The target was a MarR family DNA-binding transcriptional regulator from Microlunatus sagamiharensis.

Target sequence: MRASSEQVGDDGGTAGLDPLRLDEQLCFALYSASNAVIRTYRPLLGALGLTYPQYIVLMALWERDDLTVTELAARLDLPVHGLSPILDRLSRERLLERKPDPQDGRLRRLTLTDAGRALEQQAARAQAQVVEHSRFDAVRIERLRDELHVLTSQLQDPQEGPPPGDR

Starting minibinder: GLTVEEVIKALNNESFKEFAVEMASFFGLDEDDPDYEAYVEEVAEYVLKKIAKSKSPEEARELLSEEFGDLAPDLDEVIEEYFEEQ

Backbone model:
């Protein structure tokens, strides 16, 4: 089937540029997919007493315990002051502890409690259910994730020159 | 300690709602997201806890300005209402 011949006869003669269509936009695809993934997680995480923002905070600590708040914020690409209410709530629920850094008493280090550590396995079961619901096999999930990591890295690379005309 | 009524009052304050929208935006949460309400309640509790530890509205403003910068003026009404109730 030749899709390209149909594209050659486009309507570009009026403006010279193709109209923007939602279904053709990467930005809308990312927005929609992110929302769908989070909505799928929500009931499973709710059964554990967690919101999605709480889940990503805990996931960073399951990956590497004993982080400073600044290291956590950098890992999540989020501002520290957006995290503070979540960290306070998780501490009050006794899922993590905040302790002074021994090298700099102004810094707080975050460590999981036994209860916070124990949630990882239940959350891993929730994650597995989300993947099953997607109906993607493991190879397809890995490819999609890896491509999204590349996209993110490319857009955040400070070595990219400015667009033409910014000079 | 904080009372439920203090938290509900802060959540209904219109300036606080503007602050909450900005805070939730860090996580991509809008007002229609079910996690929005939970996160905004966490924010209200955190802010009120800071205010409650202050001895005056002026001390509370200074503390919250240090942490929240340009967003802190949206909390001025919550601070004033808290100290009026004391």
């Amino acid at each position: 089937m030749r899709a390209s011949s149909e594209q050659v006869g486009d309507d570009g003669g009026t403006a010279g540029l193709d109209p923007l269509r939602l279904d053709e936009q990467l930005c809308f695809a990312l927005y929609s997919a992110s929302n769908a993934v989070i909505r799928t997680y929500r009931p499973l995480l709710g059964a554990l007493g967690l919101t999605y923002p709480q889940y990503i905070v805990l996931m960073a600590l399951w990956e590497r315990d004993d982080l400073t708040v600044t290291e956590l914020a950098a890992r999540l690409d989020l501002p520290v002051h957006g995290l503070s209410p979540i960290l306070d709530r998780l501490s009050r629920e006794r899922l993590l502890e905040r302790k002074p850094d021994p090298q700099d008493g102004r810094l707080r280090r975050l460590t999981l409690t036994d209860a916070g550590r124990a949630l990882e396995q239940q959350a891993a079961r929730a994650q597995a259910q989300v993947v099953e619901h997607s109906r993607f096999d493991a190879v397809r999930i890995e490819r999609l994730r890896d491509e999204l990591h590349v996209l993110t890295s490319q857009l955040q690379d400070p070595q990219e020159g400015p667009p033409p005309g910014d000079r | 300690g904080l009372t439920v009524e203090e938290v509900i009052k802060a959540l209904n304050n219109e300036s606080f709602k503007e602050f909450a929208v900005e805070m939730a935006s860090f996580f991509g949460l809008d007002e229609d997201d079910p996690d929005y309400e939970a996160y905004v309640e966490e924010v209200a509790e955190y802010v009120l806890k800071k205010i409650a530890k202050s001895k005056s509205p002026e001390e509370a403003r200074e503390l919250l300005s240090e942490e929240f910068g340009d967003l802190a003026p949206d909390l001025d009404e919550v601070i004033e209402e808290y100290f009026e109730e004391q």

Every structure and outcome here came from a prediction model and may not reflect real binding.

## Mutant 1: E45A and E67D

The model said that E45A with E67D greatly weakened the interface. Binder E45 had formed salt bridges with target R89 and R92, which alanine could not replace. The shorter D67 traded a hydrogen bond to target S84 for a backbone one to H81. Either substitution could have been responsible, so we stayed with the starting design.

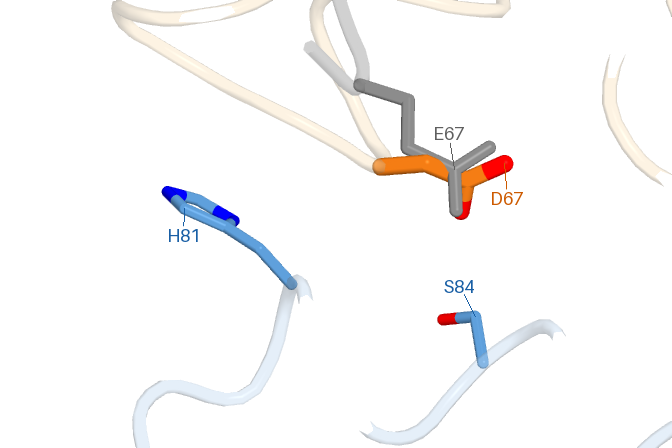
E67D beside target H81 and S84, with the old side chain gray, the new one orange and target residues blue. Each close-up shows one of several predicted models, with close polar atoms joined by dashes; the text counts only contacts that most of the models share.

## Mutant 2: D30E and K49R

Computationally, the binder carrying D30E and K49R bound more favorably than the running best. Binder loop position 30 made no steady contact either way. R49 kept lysine's salt bridge to target D88 and added packing against R92, despite their like charges, while binder E45 lost its bridge to R92. Arginine's broader tip may have helped, though it was never tested alone. Both substitutions went forward.

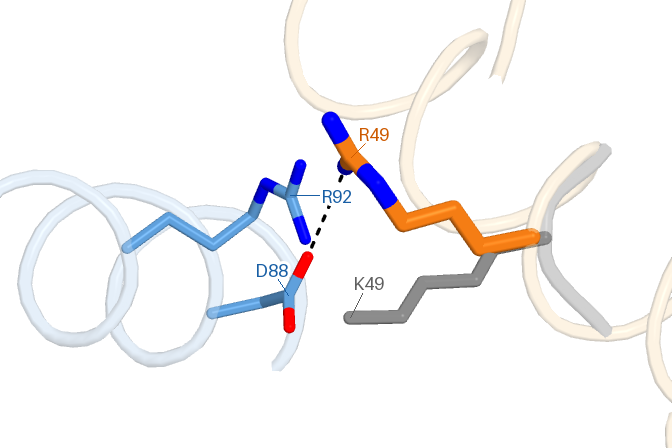
K49R with target D88 and R92.

## Mutant 3: D35E

The D35E variant was dropped, with much poorer predicted binding. In the binder's third helix, D35 had bridged to target R42, packed against T51 and P53, and hydrogen-bonded to the Y52 backbone. Glutamate kept that hydrogen bond but lost the salt bridge and the P53 contact. One extra methylene apparently fitted badly in these surroundings.

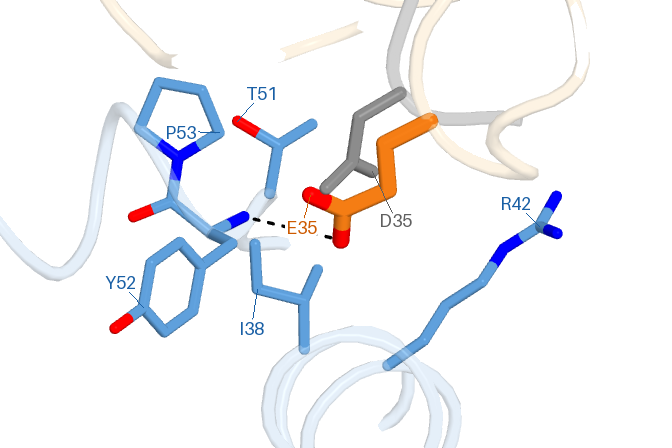
D35E among target R42, T51, Y52 and P53.

## Mutant 4: D35Q

With D35Q, predicted binding deteriorated sharply against the running best. Glutamine made the same contacts as glutamate had, and binder R49 also lost its bridge to target D88. Since the charged and neutral replacements both fared badly, length looked like the shared problem. We kept D35.

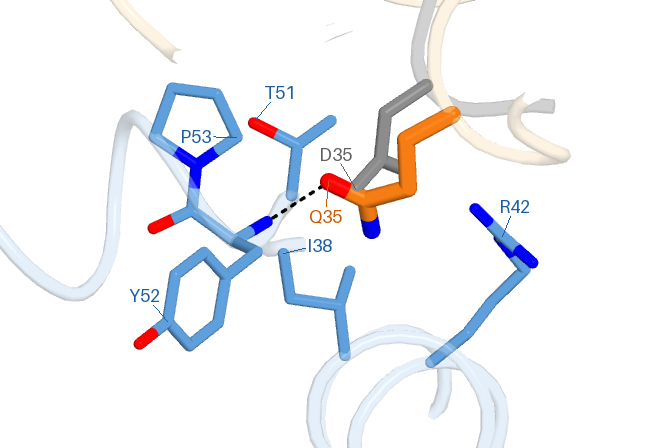
D35Q among target R42, T51, Y52 and P53.

## Mutant 5: P34E, E45L and E67K

P34E, E45L and E67K together yielded a far looser predicted binder and were discarded. Binder E34 rested against target R42 as proline had, without forming a salt bridge. L45 gave up the bridge to target R89, and K67 lost the hydrogen bond to S84, only grazing H81. Losing those polar partners probably hurt, but we could not divide the blame.

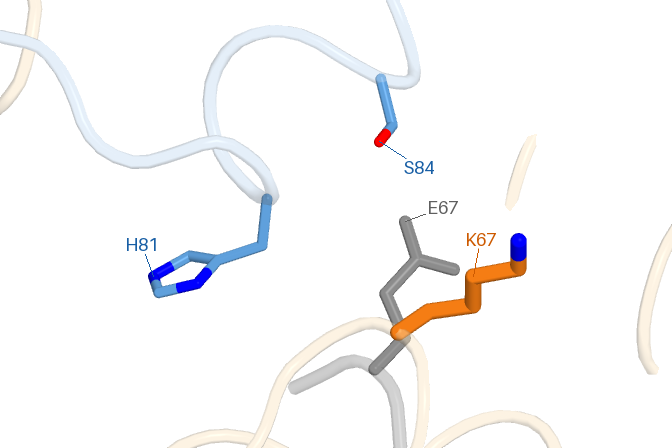
E67K near target H81 and S84.

## Mutant 6: F27V and L29I

According to the model, F27V with L29I weakened the interface. From the binder's second helix, F27 had filled a largely nonpolar patch formed by target P53, L78, G82, L83 and I86. The smaller valine reached only G82. Binder I29 sat more firmly against target P53, but that seemingly could not make up for the missing ring. Neither was kept.

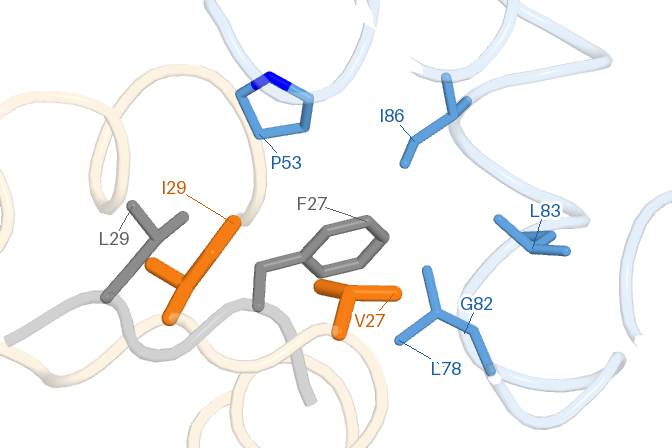
F27V and L29I with target P53, L78, G82, L83 and I86.

## Mutant 7: E42R

The binder carrying E42R was computed to bind less favorably than the running best. Binder E42 had hydrogen-bonded to target Q54 while packing against P85 and R89. Arginine preserved the packing but lost the hydrogen bond and put a positive charge next to target R89. Both effects plausibly counted against it, and glutamate stayed.

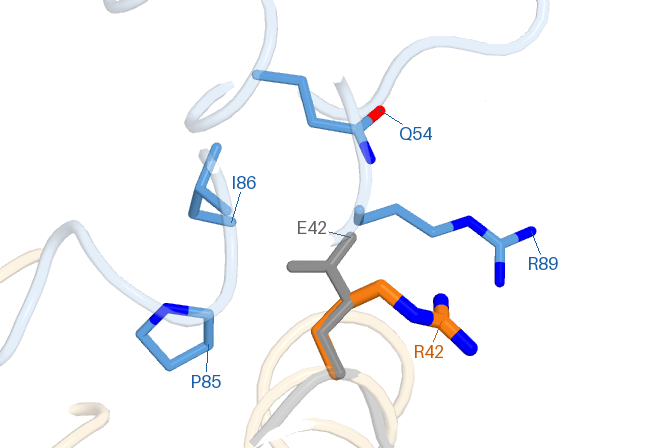
E42R with target Q54, P85 and R89.

## Mutant 8: A38V

The A38V variant was a keeper, predicted to bind better. In the binder's third helix, alanine had hardly reached target T51, whereas valine packed against it, probably filling a small gap. Binder D35 lost its salt bridge to target R42 along the way, so that particular bridge was evidently dispensable here.

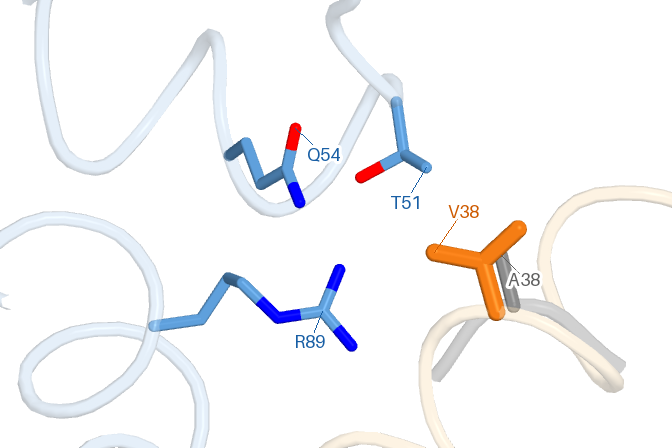
A38V with target T51, Q54 and R89.

## Mutant 9: D35E and L71N

With D35E and L71N, modelled binding fell below the running best. Binder E35 again lost target P53 and lay against R42 without a salt bridge. In the fifth helix, N71 gave up leucine's faint contact with target H81. The result echoed the earlier glutamate mutant, although L71N may have contributed. We kept neither.

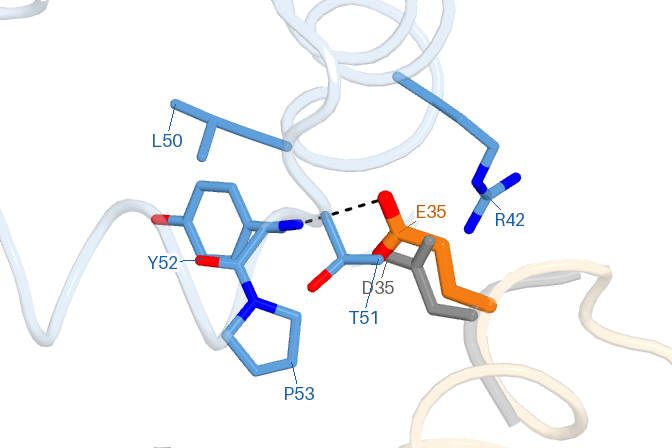
D35E beside target R42, T51, Y52 and P53.

## Mutant 10: D33Y

D33Y, applied to the running best, gave a much looser predicted binder. Tyrosine in this binder loop packed against target I38 and R42, but it removed the aspartate's salt bridge to R42. That had been the last one to this arginine, and leaving the charge unpaired may have outweighed the new packing. The mutant was set aside.

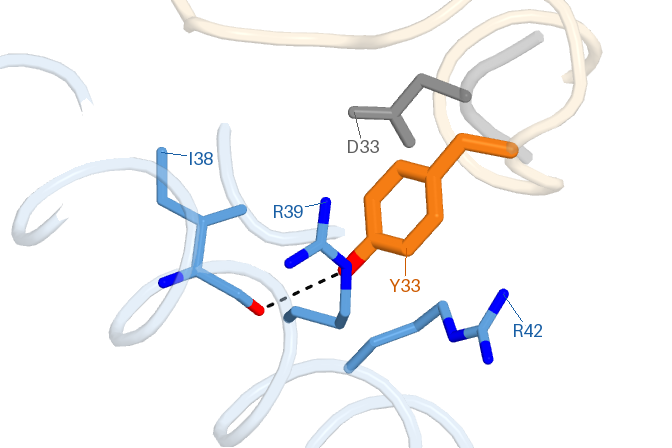
D33Y with target I38, R39 and R42.

## Mutant 11: F26L, D33Y and D35E

The model said that F26L, D33Y and D35E together strengthened the interface, and all three went forward. Binder L26 kept target P79 but released H81 and G82. Y33 packed against target I38 and hydrogen-bonded to N35. Binder E35 now held target P53 and bridged to R42, though it lost the Y52 backbone bond. Binder E30 also gained a hydrogen bond to target Y31.

Notice that D33Y and D35E had each been unfavorable alone. Perhaps glutamate took over the pairing with target R42, freeing tyrosine to use a neighboring surface. F26L was never isolated, so its share remained unknown.

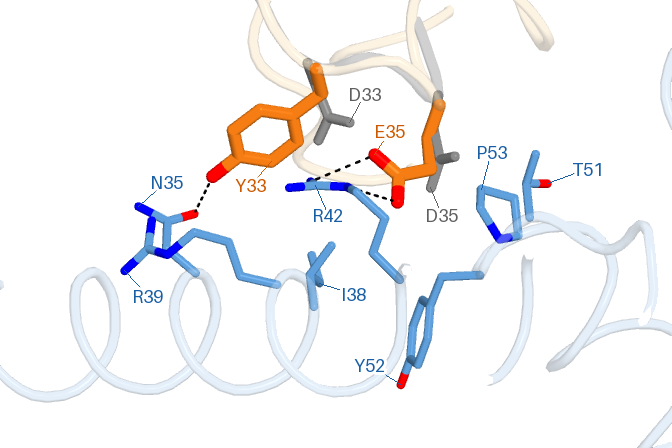
D35E and D33Y with target N35, I38, R42, T51 and P53.

## Mutant 12: L29I and F68V

Computationally, the binder carrying L29I and F68V bound far less favorably, and we dropped it. Binder L29 had rested against target P53, and F68 against H81. The model could not place this mutant reliably, so there were no new contacts to interpret. Losing the aromatic ring was one possible cause, but L29I had now appeared in two unfavorable mutants.

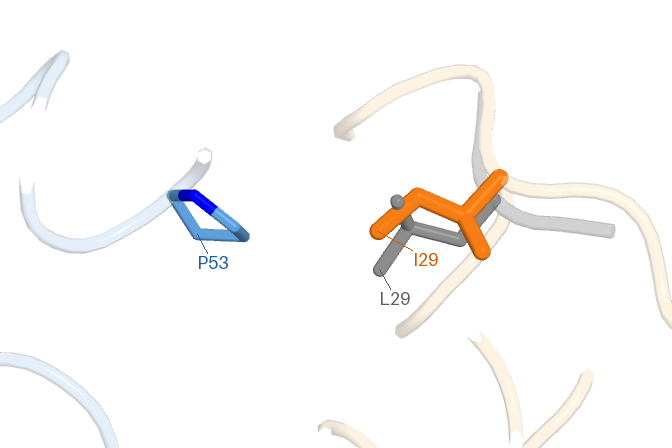
L29I beside target P53.

## Mutant 13: M23A, E35S and E42Y

The M23A, E35S and E42Y variant was dropped, with far worse predicted binding. Binder M23 had packed against target H81, E35 had bridged to R42, and binder E42 had hydrogen-bonded to target Q54. Shortening two side chains and swapping the third for a bulky ring put all of those at risk. Its placement was too uncertain to tell which mattered.

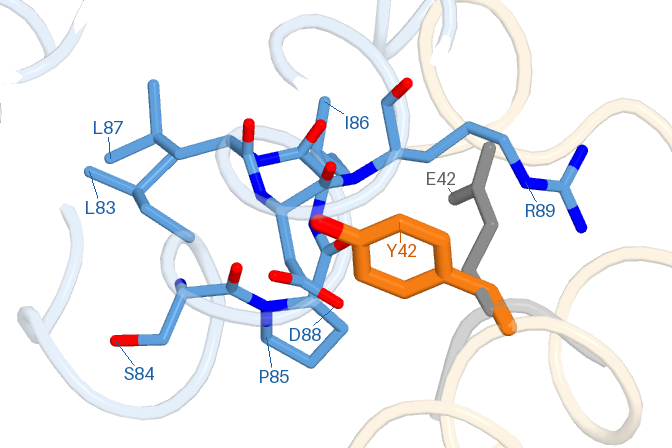
E42Y, with the mutant laid onto the earlier design's pose, near target P85, I86 and R89.

## Mutant 14: L26I and Y33H

With L26I and Y33H, predicted binding deteriorated greatly. Binder I26 kept target P79 and added G82, while H33 kept I38 but lost the hydrogen bond to N35. Nearby, binder E35 lost its bridge to target R42, and L29 left P53. The arrangement around this loop seemed sensitive, though neither substitution could be singled out. Both were discarded.

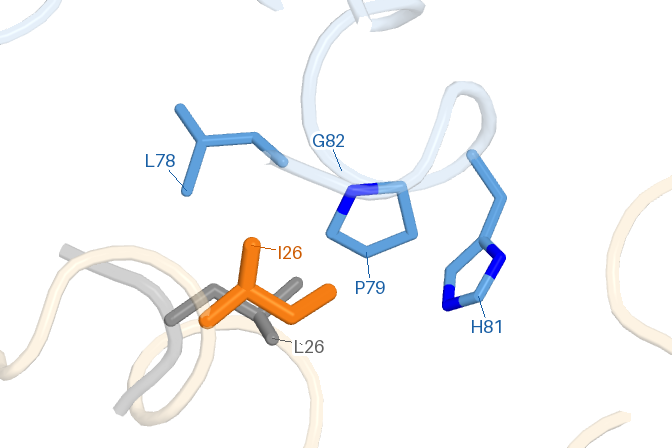
L26I with target L78, P79, H81 and G82.

## Mutant 15: Y46I

Y46I yielded a looser predicted binder and was not kept. In the third helix, isoleucine touched the same target residues as tyrosine, S84, P85 and D88, so its own contacts did not explain the result. Elsewhere, binder F27 lost target G82 and L83, and binder E42 exchanged its bond to target Q54 for a bridge to R92, ending up near the like-charged D88. The ring may have helped seat the helix.

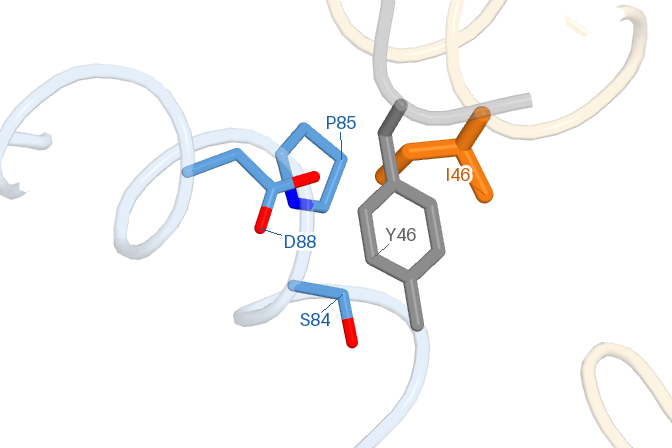
Y46I against target S84, P85 and D88.

## What the predictions favored

The overall best was mutant 11, carrying F26L, D30E, D33Y, D35E, A38V and K49R. It had a confidently modelled interface and was predicted to bind far better than the starting design.

Final sequence: GLTVEEVIKALNNESFKEFAVEMASLFGLEEDYPEYEVYVEEVAEYVLRKIAKSKSPEEARELLSEEFGDLAPDLDEVIEEYFEEQ

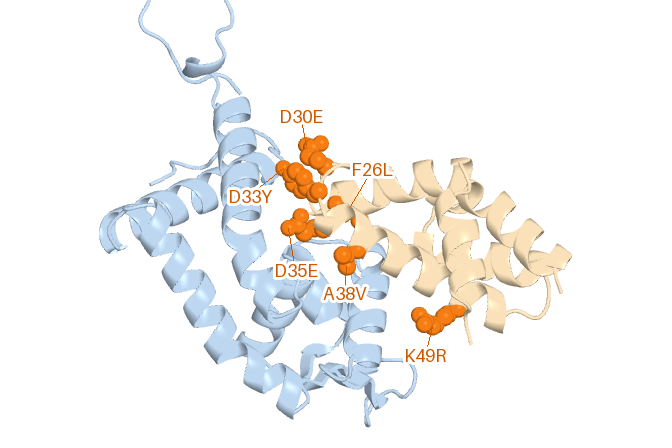
The final complex, with the target pale blue, the binder pale orange and side chains that differ from the start as orange spheres.

So what did this target want? The predictions favored a large nonpolar side chain at binder position 27 for the patch around target P53, L78 and I86, valine at 38 against target T51, and tyrosine at 46 over target P85. Binder M23 and F68 covered target H81, although neither was tested alone.

Around that packing, they favored an acid paired with target R42, supplied either by binder D33 or by E35 with Y33 alongside. The best design also had binder E42 facing target Q54, E45 facing R89, R49 facing D88 and E67 facing S84.

The predictions argued against shrinking the aromatics at binder positions 27 and 46, placing a positive charge at binder position 42, or leaving target R42 unpaired. Above all, they favored treating binder positions 33 and 35 together, since substitutions that fared badly alone belonged to the best combination.